The starting design is a 76-residue minibinder that lays two helices against a bacterial HicB family antitoxin, part of a type II toxin-antitoxin system.

Target sequence: MKDRKYRVVFERDESGAWIARVPSVRGCHTHGRTLDQARRRIREALGLWVDDADRAELVEDIRLPTSIKEVISRSRESRREAENRRAKAQEATSRAARTLVDDLHLGLRDTAELLGLSHQRVQQLIRG

Starting design: GRLEREIARVIRKIRKIKDLIRELVRDMREYRRENGAGSRRSRRVLRRYRDIIRDTIIAKIVLIARLERLLAEAAA

The predicted pose of the binder on its target:
Amino acid sequence: MKDRKYRVVFERDESGAWIARVPSVRGCHTHGRTLDQARRRIREALGLWVDDADRAELVEDIRLPTSIKEVISRSRESRREAENRRAKAQEATSRAARTLVDDLHLGLRDTAELLGLSHQRVQQLIRG
Amino acid sequence: GRLEREIARVIRKIRKIKDLIRELVRDMREYRRENGAGSRRSRRVLRRYRDIIRDTIIAKIVLIARLERLLAEAAA
């Protein structure tokens, strides 16, 4: 039986700190100067009310204005897209290096020059 | 056995809640020192600290009552 989940709501208070609460458990709330401190303290507080707190999954609902959530979401999406583009370029470069070396039998030095890479970098791409 | 393990577990919870209450009181005192208690904003923040500390103390009282029942059971 490892399916117990508790929703935890984190909200900013007027001091700029975090209030954490577990709505399904009456009286289970706490305060933290940072999100991480509030996160640690709410699990401790939950453990005082329920026996399974140490193993329970905490489903976090971090309350922020919608405009701020959108800014965060756009930042995350942009970084993911950049990583995907980088991964695709790396794959294409590796494929080109293997074609030049394995299929066309070019030396590593010529392959590196044609791809605009170091000799060492071409060697790494072909090994892996 | 089972009863002794439960007693030990409750004692550990009581110890943890004492530490948490101490931390919350310290945080409240630091806030009051830095911001005072005179503004509407600071009074609301201090009230929230007091509400959280009160509820945490209630959890401690519940655990102490549970410990007393467990100890009475163990003595029977």

All structures and effects described here are computed predictions, plausible but not verified by measurement.

On the binder's first helix, Arg9 and Lys13 form salt bridges with target Asp51, while Glu23 and Asp27 pair with target Arg41. Between them, binder Ile17 and Leu20 rest against a target helix. On the binder's second helix, Arg41, Arg44 and Val45 meet the target loop around Glu14, and Tyr49, Ile52 and Asp55 follow the target strand from His31 to His29. Farther along, binder Ala59 and Leu63 touch target Leu48, and binder Arg66 pairs with target Asp51. Every mutation below is in the binder, and each variant is made from and compared with the best design so far.

The first variant, Glu23→Asn + Ala59→Leu, is predicted to be very harmful. Binder Glu23 loses the charge that pairs with target Arg41, and a larger side chain replaces the alanine lying against target Leu48 and Trp49. No reliable bound arrangement emerges, and this variant alone cannot separate the two effects.

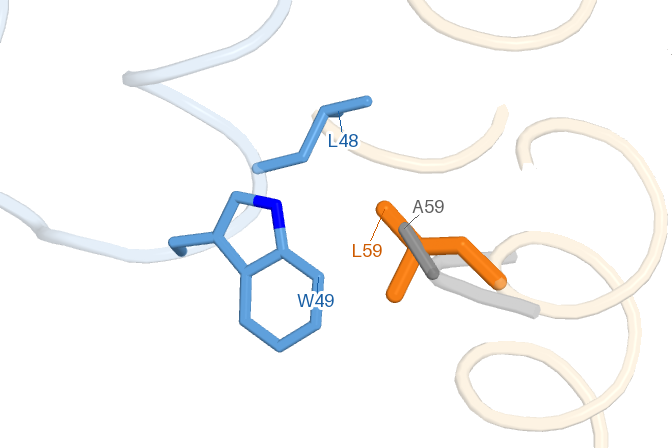
Ala59→Leu beside target Leu48 and Trp49, with the old side chain in gray, the new one in orange and target residues in blue. Throughout, dashed lines are the polar contacts of just the one model drawn; the description keeps to bonds found in a majority of the models.

With Lys13→Arg + Asp55→Glu, predicted affinity is much lower. Binder Lys13 normally hydrogen-bonds to the backbone of target Gly47 as well as pairing with target Asp51, and binder Asp55 hydrogen-bonds to target His29. Both mutations preserve charge, yet the binder can no longer be placed with confidence. Side-chain length or shape probably matters at one or both sites.

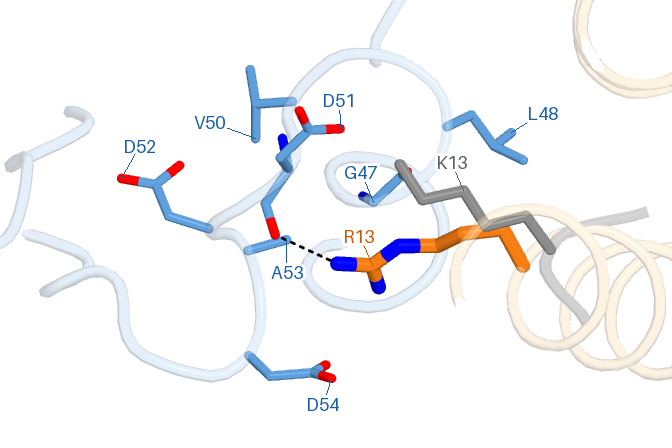
Lys13→Arg and nearby target residues, including Gly47, Val50 and Asp51.

Asp55→Leu on its own is predicted to be very harmful. Leucine branches much as aspartate does, but its side chain cannot hydrogen-bond to target His29. The variant's placement is uncertain, so the need for a polar group here is inferred from the original contact.

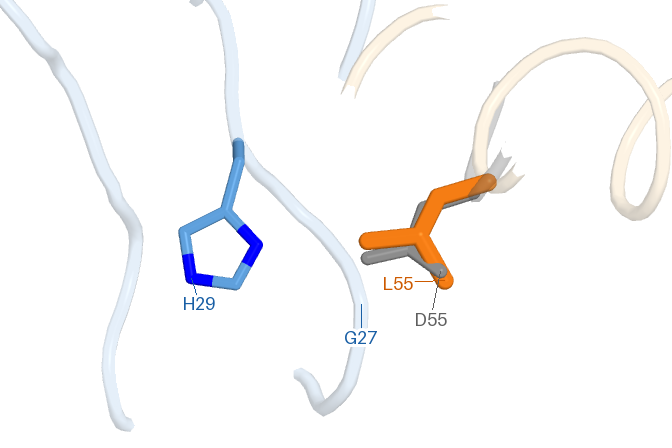
Asp55→Leu with target Gly27 and His29.

Asp27→Met gives a far lower predicted affinity. A flexible, neutral side chain replaces one of the two carboxylates facing target Arg41, and no dependable binding geometry remains. Losing that salt bridge is a likely cause, even though binder Glu23 is still present.

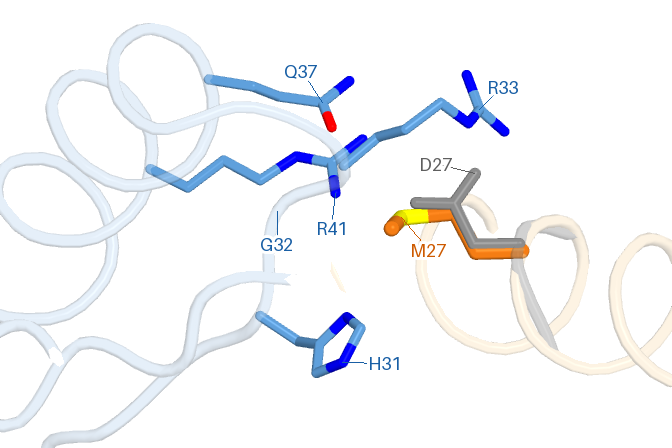
Asp27→Met among target His31, Gly32, Arg33, Gln37 and Arg41.

Ala59→Leu, now made alone, is predicted to be strongly harmful. It is enough to unsettle the modelled complex, perhaps because the space beside target Leu48 and Trp49 admits a methyl group but not a leucine. The first variant therefore says little about binder Glu23.

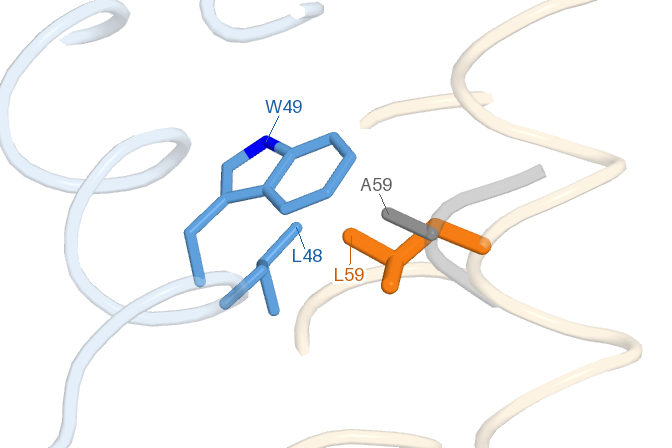
Ala59→Leu next to target Leu48 and Trp49.

For Asp27→Pro + Leu63→Ala, predicted affinity is much lower. Proline removes the salt bridge to target Arg41 and tends to distort helices, while alanine shortens a side chain that leans on target Leu48. Either could explain why the binder has no well-defined position. The starting design remains the best design so far.

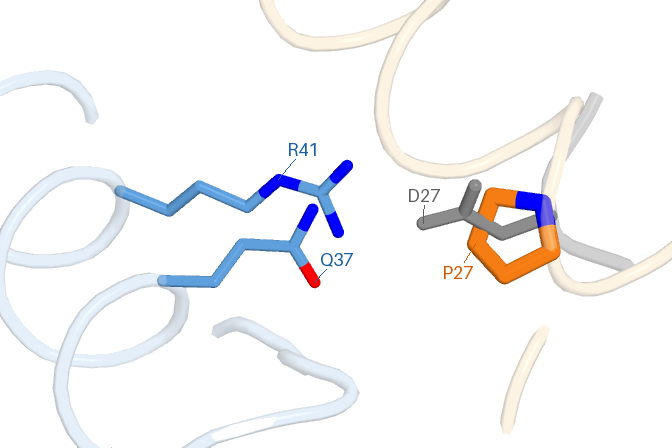
Asp27→Pro near target Gln37 and Arg41, with the variant superimposed on the earlier design's pose.

Lys16→Thr + Asp19→Arg is predicted to be helpful. Neither original residue contacts the target consistently, whereas both replacements reach Glu44 on the target helix: Thr16 lies against it and Arg19 forms a salt bridge. Offering this acid a positive partner is a plausible source of the gain, although the threonine may contribute too. Both mutations are carried forward.

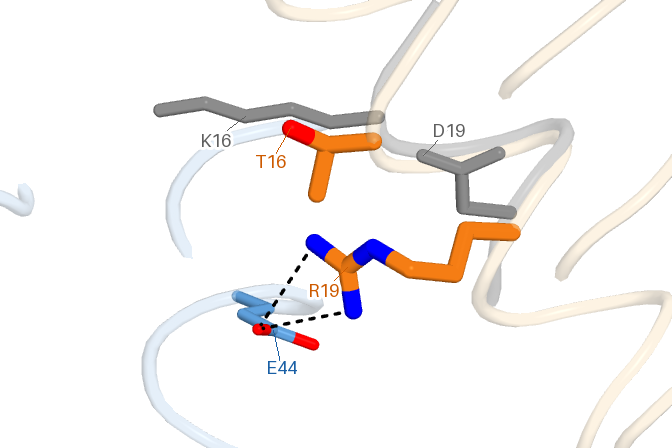
Lys16→Thr + Asp19→Arg with target Glu44.

With Arg9→Met + Tyr49→Phe, predicted affinity is higher. In the best design so far, binder Arg9 no longer holds a steady contact, and its replacement, Met9, settles against target Asp51. Binder Phe49 keeps the tyrosine's contact with target His31, suggesting that the ring suffices without the hydroxyl. Binder Arg44 also gains packing against target Glu14. Neither mutation can take sole credit, and both are kept.

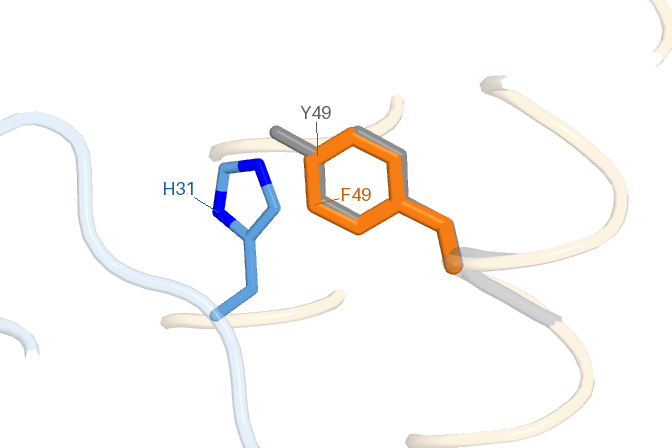
Tyr49→Phe beside target His31.

Glu34→Gln + Ile52→Leu is predicted to be very harmful. Binder position 34 has no lasting target contact in either form, and Leu52 touches target His29, Thr30 and His31 just as isoleucine does. Binder Arg44 loses its packing against target Glu14, but the contacts hardly explain so large an effect. Isoleucine's branching may fit the strand better, though an indirect effect of Gln34 remains possible.

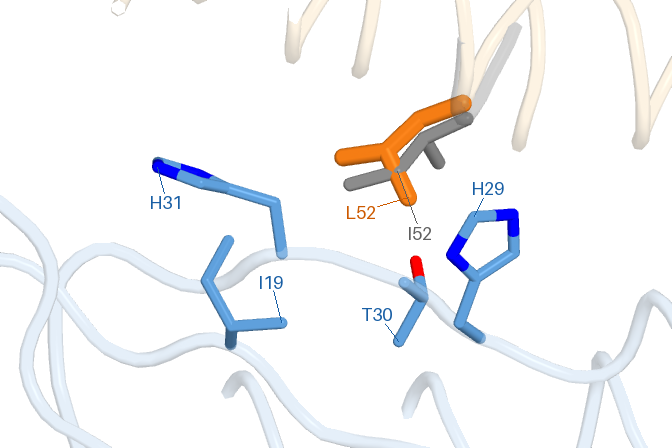
Ile52→Leu with target Ile19, His29, Thr30 and His31.

Ile17→Val gives a higher predicted affinity. Valine is one carbon smaller and still touches target Leu48. Nearby, binder Leu20 regains a contact with target Ala45, while binder Lys13 loses its packing against target Gly47. The smaller side chain may let the first helix seat more comfortably. This variant becomes the best design so far.

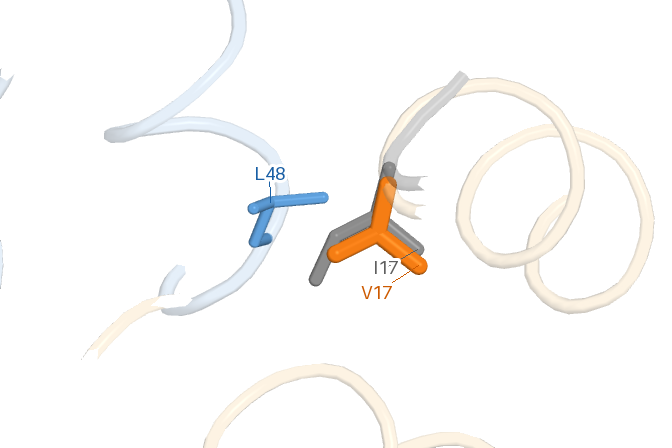
Ile17→Val beside target Leu48.

Asp27→Trp + Arg66→Asn is predicted to be harmful. The salt bridges to target Arg41 and Asp51 disappear, and Asn66 finds no regular partner. Trp27 instead spreads over target Ala17, His31, Gly32 and Arg33. Packing shifts elsewhere too: binder Lys13 and Ile52 regain it at target Gly47 and His31, while binder Met9 and Leu20 lose it at target Asp51 and Ala45. The broad ring may partly offset the missing charge, but neither mutation is kept.

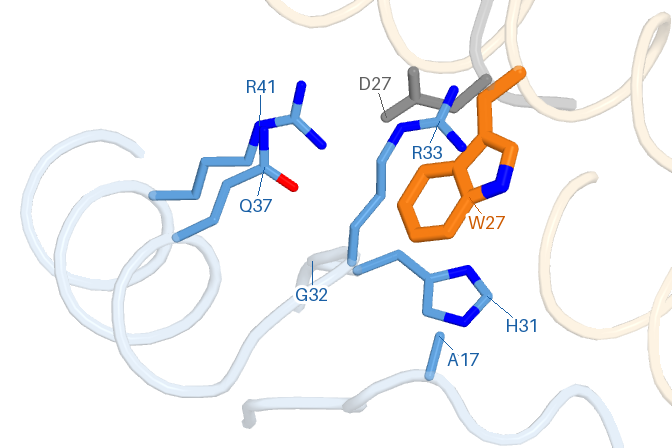
Asp27→Trp among target Ala17, His31, Gly32, Arg33, Gln37 and Arg41.

For Leu20→Phe + Arg66→Lys, predicted affinity is far lower. Phe20 retains the leucine's contacts with target Arg41 and Ala45 and also reaches target Thr30. Lys66, although still positive, does not maintain the salt bridge to target Asp51. Binder Met9 and Thr16 lose their packing, and binder Lys13 loses a hydrogen bond to the backbone of target Val50. The bulky ring may displace the first helix, but its effect cannot be separated from that of the lysine.

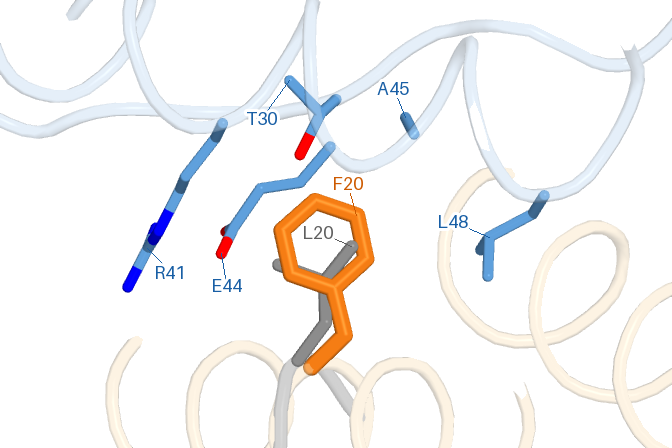
Leu20→Phe with target Thr30, Arg41, Glu44, Ala45 and Leu48.

Asp51→Glu + Asp55→Thr is predicted to be harmless, with no clear gain. Binder position 51 only grazes target His29 in either form. Thr55 gives up the contact with target Gly27 but still lies against target His29 and hydrogen-bonds to it. Read alongside the leucine and glutamate variants, this suggests that position 55 needs a short hydrogen-bonding side chain more than a negative charge. The best design so far is unchanged.

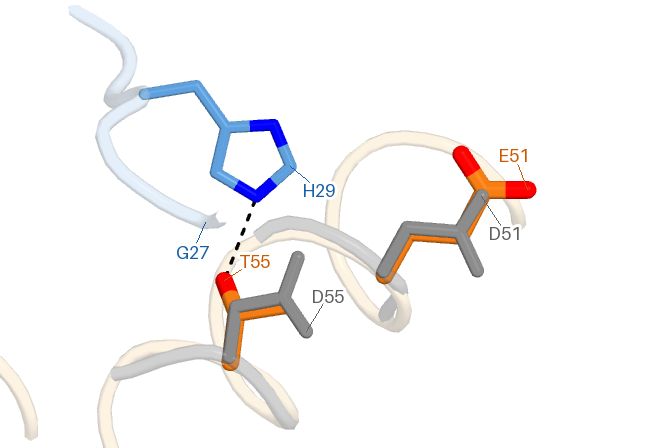
Asp51→Glu + Asp55→Thr near target Gly27 and His29.

Asp27→Lys + Asp55→Glu is predicted to be strongly harmful. Lysine puts a positive charge where aspartate paired with target Arg41, and glutamate lengthens the side chain facing target His29. The complex is too uncertain to show new contacts. Repulsion and excess length are both reasonable explanations, although neither mutation is tested alone.

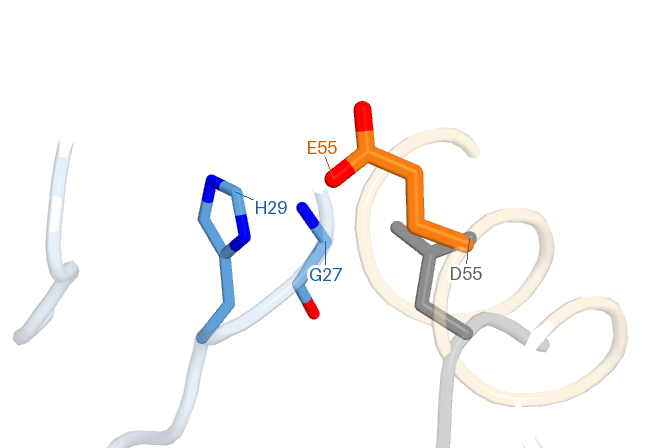
Asp55→Glu beside target Gly27 and His29.

Val17→Ala + Glu30→Arg leaves predicted affinity about the same. Binder Ala17 still reaches target Leu48, now joined by binder Thr16, and binder Arg48 gains a salt bridge to target Asp13. Binder position 30, previously without a stable contact, now brings a positive charge close to target Arg33. Gains and repulsion may cancel, and the mutations are not carried forward.

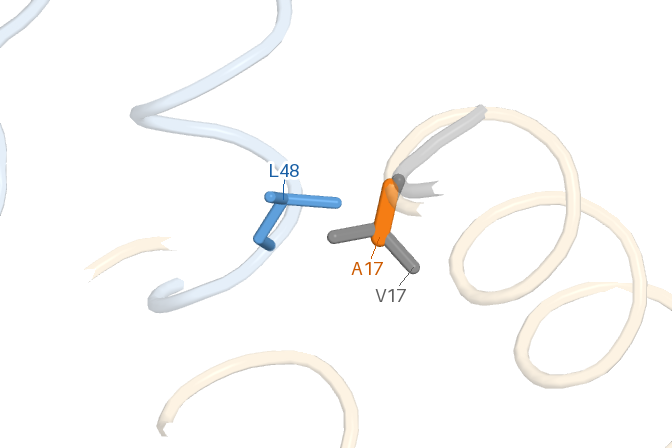
Val17→Ala next to target Leu48.

Arg41→Lys + Asp51→Thr is predicted to be harmless, making little difference either way. Binder Lys41 preserves the contact with target Glu14 and adds a hydrogen bond to its backbone, while binder Thr51 only brushes target His29, as the aspartate does. Both sites appear tolerant of these changes, and neither mutation is adopted.

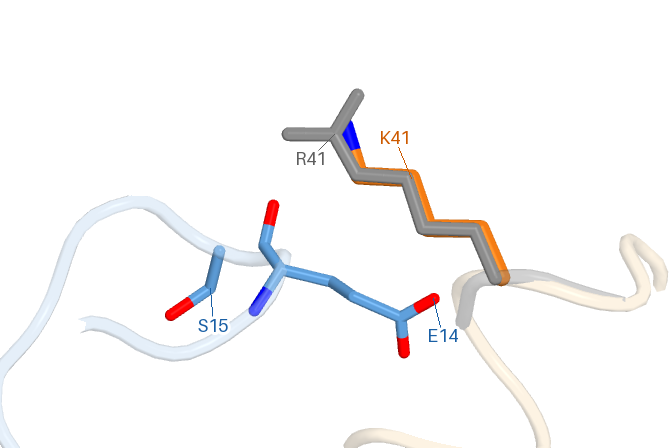
Binder Arg41→Lys with target Glu14 and Ser15.

The best design overall carries Arg9→Met + Lys16→Thr + Ile17→Val + Asp19→Arg + Tyr49→Phe. Its predicted affinity is much higher than that of the starting design, and its interface is modelled with confidence.

Final design: GRLEREIAMVIRKIRTVKRLIRELVRDMREYRRENGAGSRRSRRVLRRFRDIIRDTIIAKIVLIARLERLLAEAAA

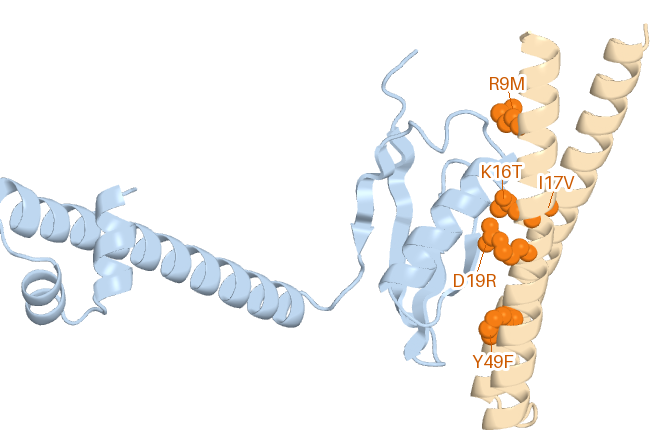
The whole final complex, with the target in pale blue, the binder in pale orange and the side chains that differ from the start as orange spheres.

Against this target, the predictions favor compact nonpolar side chains along the helix bearing Ala45, Leu48 and Trp49. On the binder, that means valine or perhaps alanine at 17, leucine at 20 and 63, and alanine at 59. Along the target strand from His29 to His31, they favor an aromatic ring at binder position 49, isoleucine at 52 and a short hydrogen-bonding residue, aspartate or threonine, at 55.

Around this core, the predictions favor complementary charges. Binder Asp27 and Glu23 face target Arg41, binder Arg19 joins Thr16 at target Glu44, and binder Arg44 pairs with target Glu14. Binder Lys13 and Arg66 engage target Asp51, with Met9 alongside. Single mutations support the preferences at 17, 27, 55 and 59, while the rest depend on paired mutations or contacts alone. The clearest things to avoid are added bulk at 59, a nonpolar side chain at 55 and loss of the acid at 27. Even conservative replacements at 13, 20, 52 and 66 deserve caution, since each appears in a variant with much lower predicted affinity.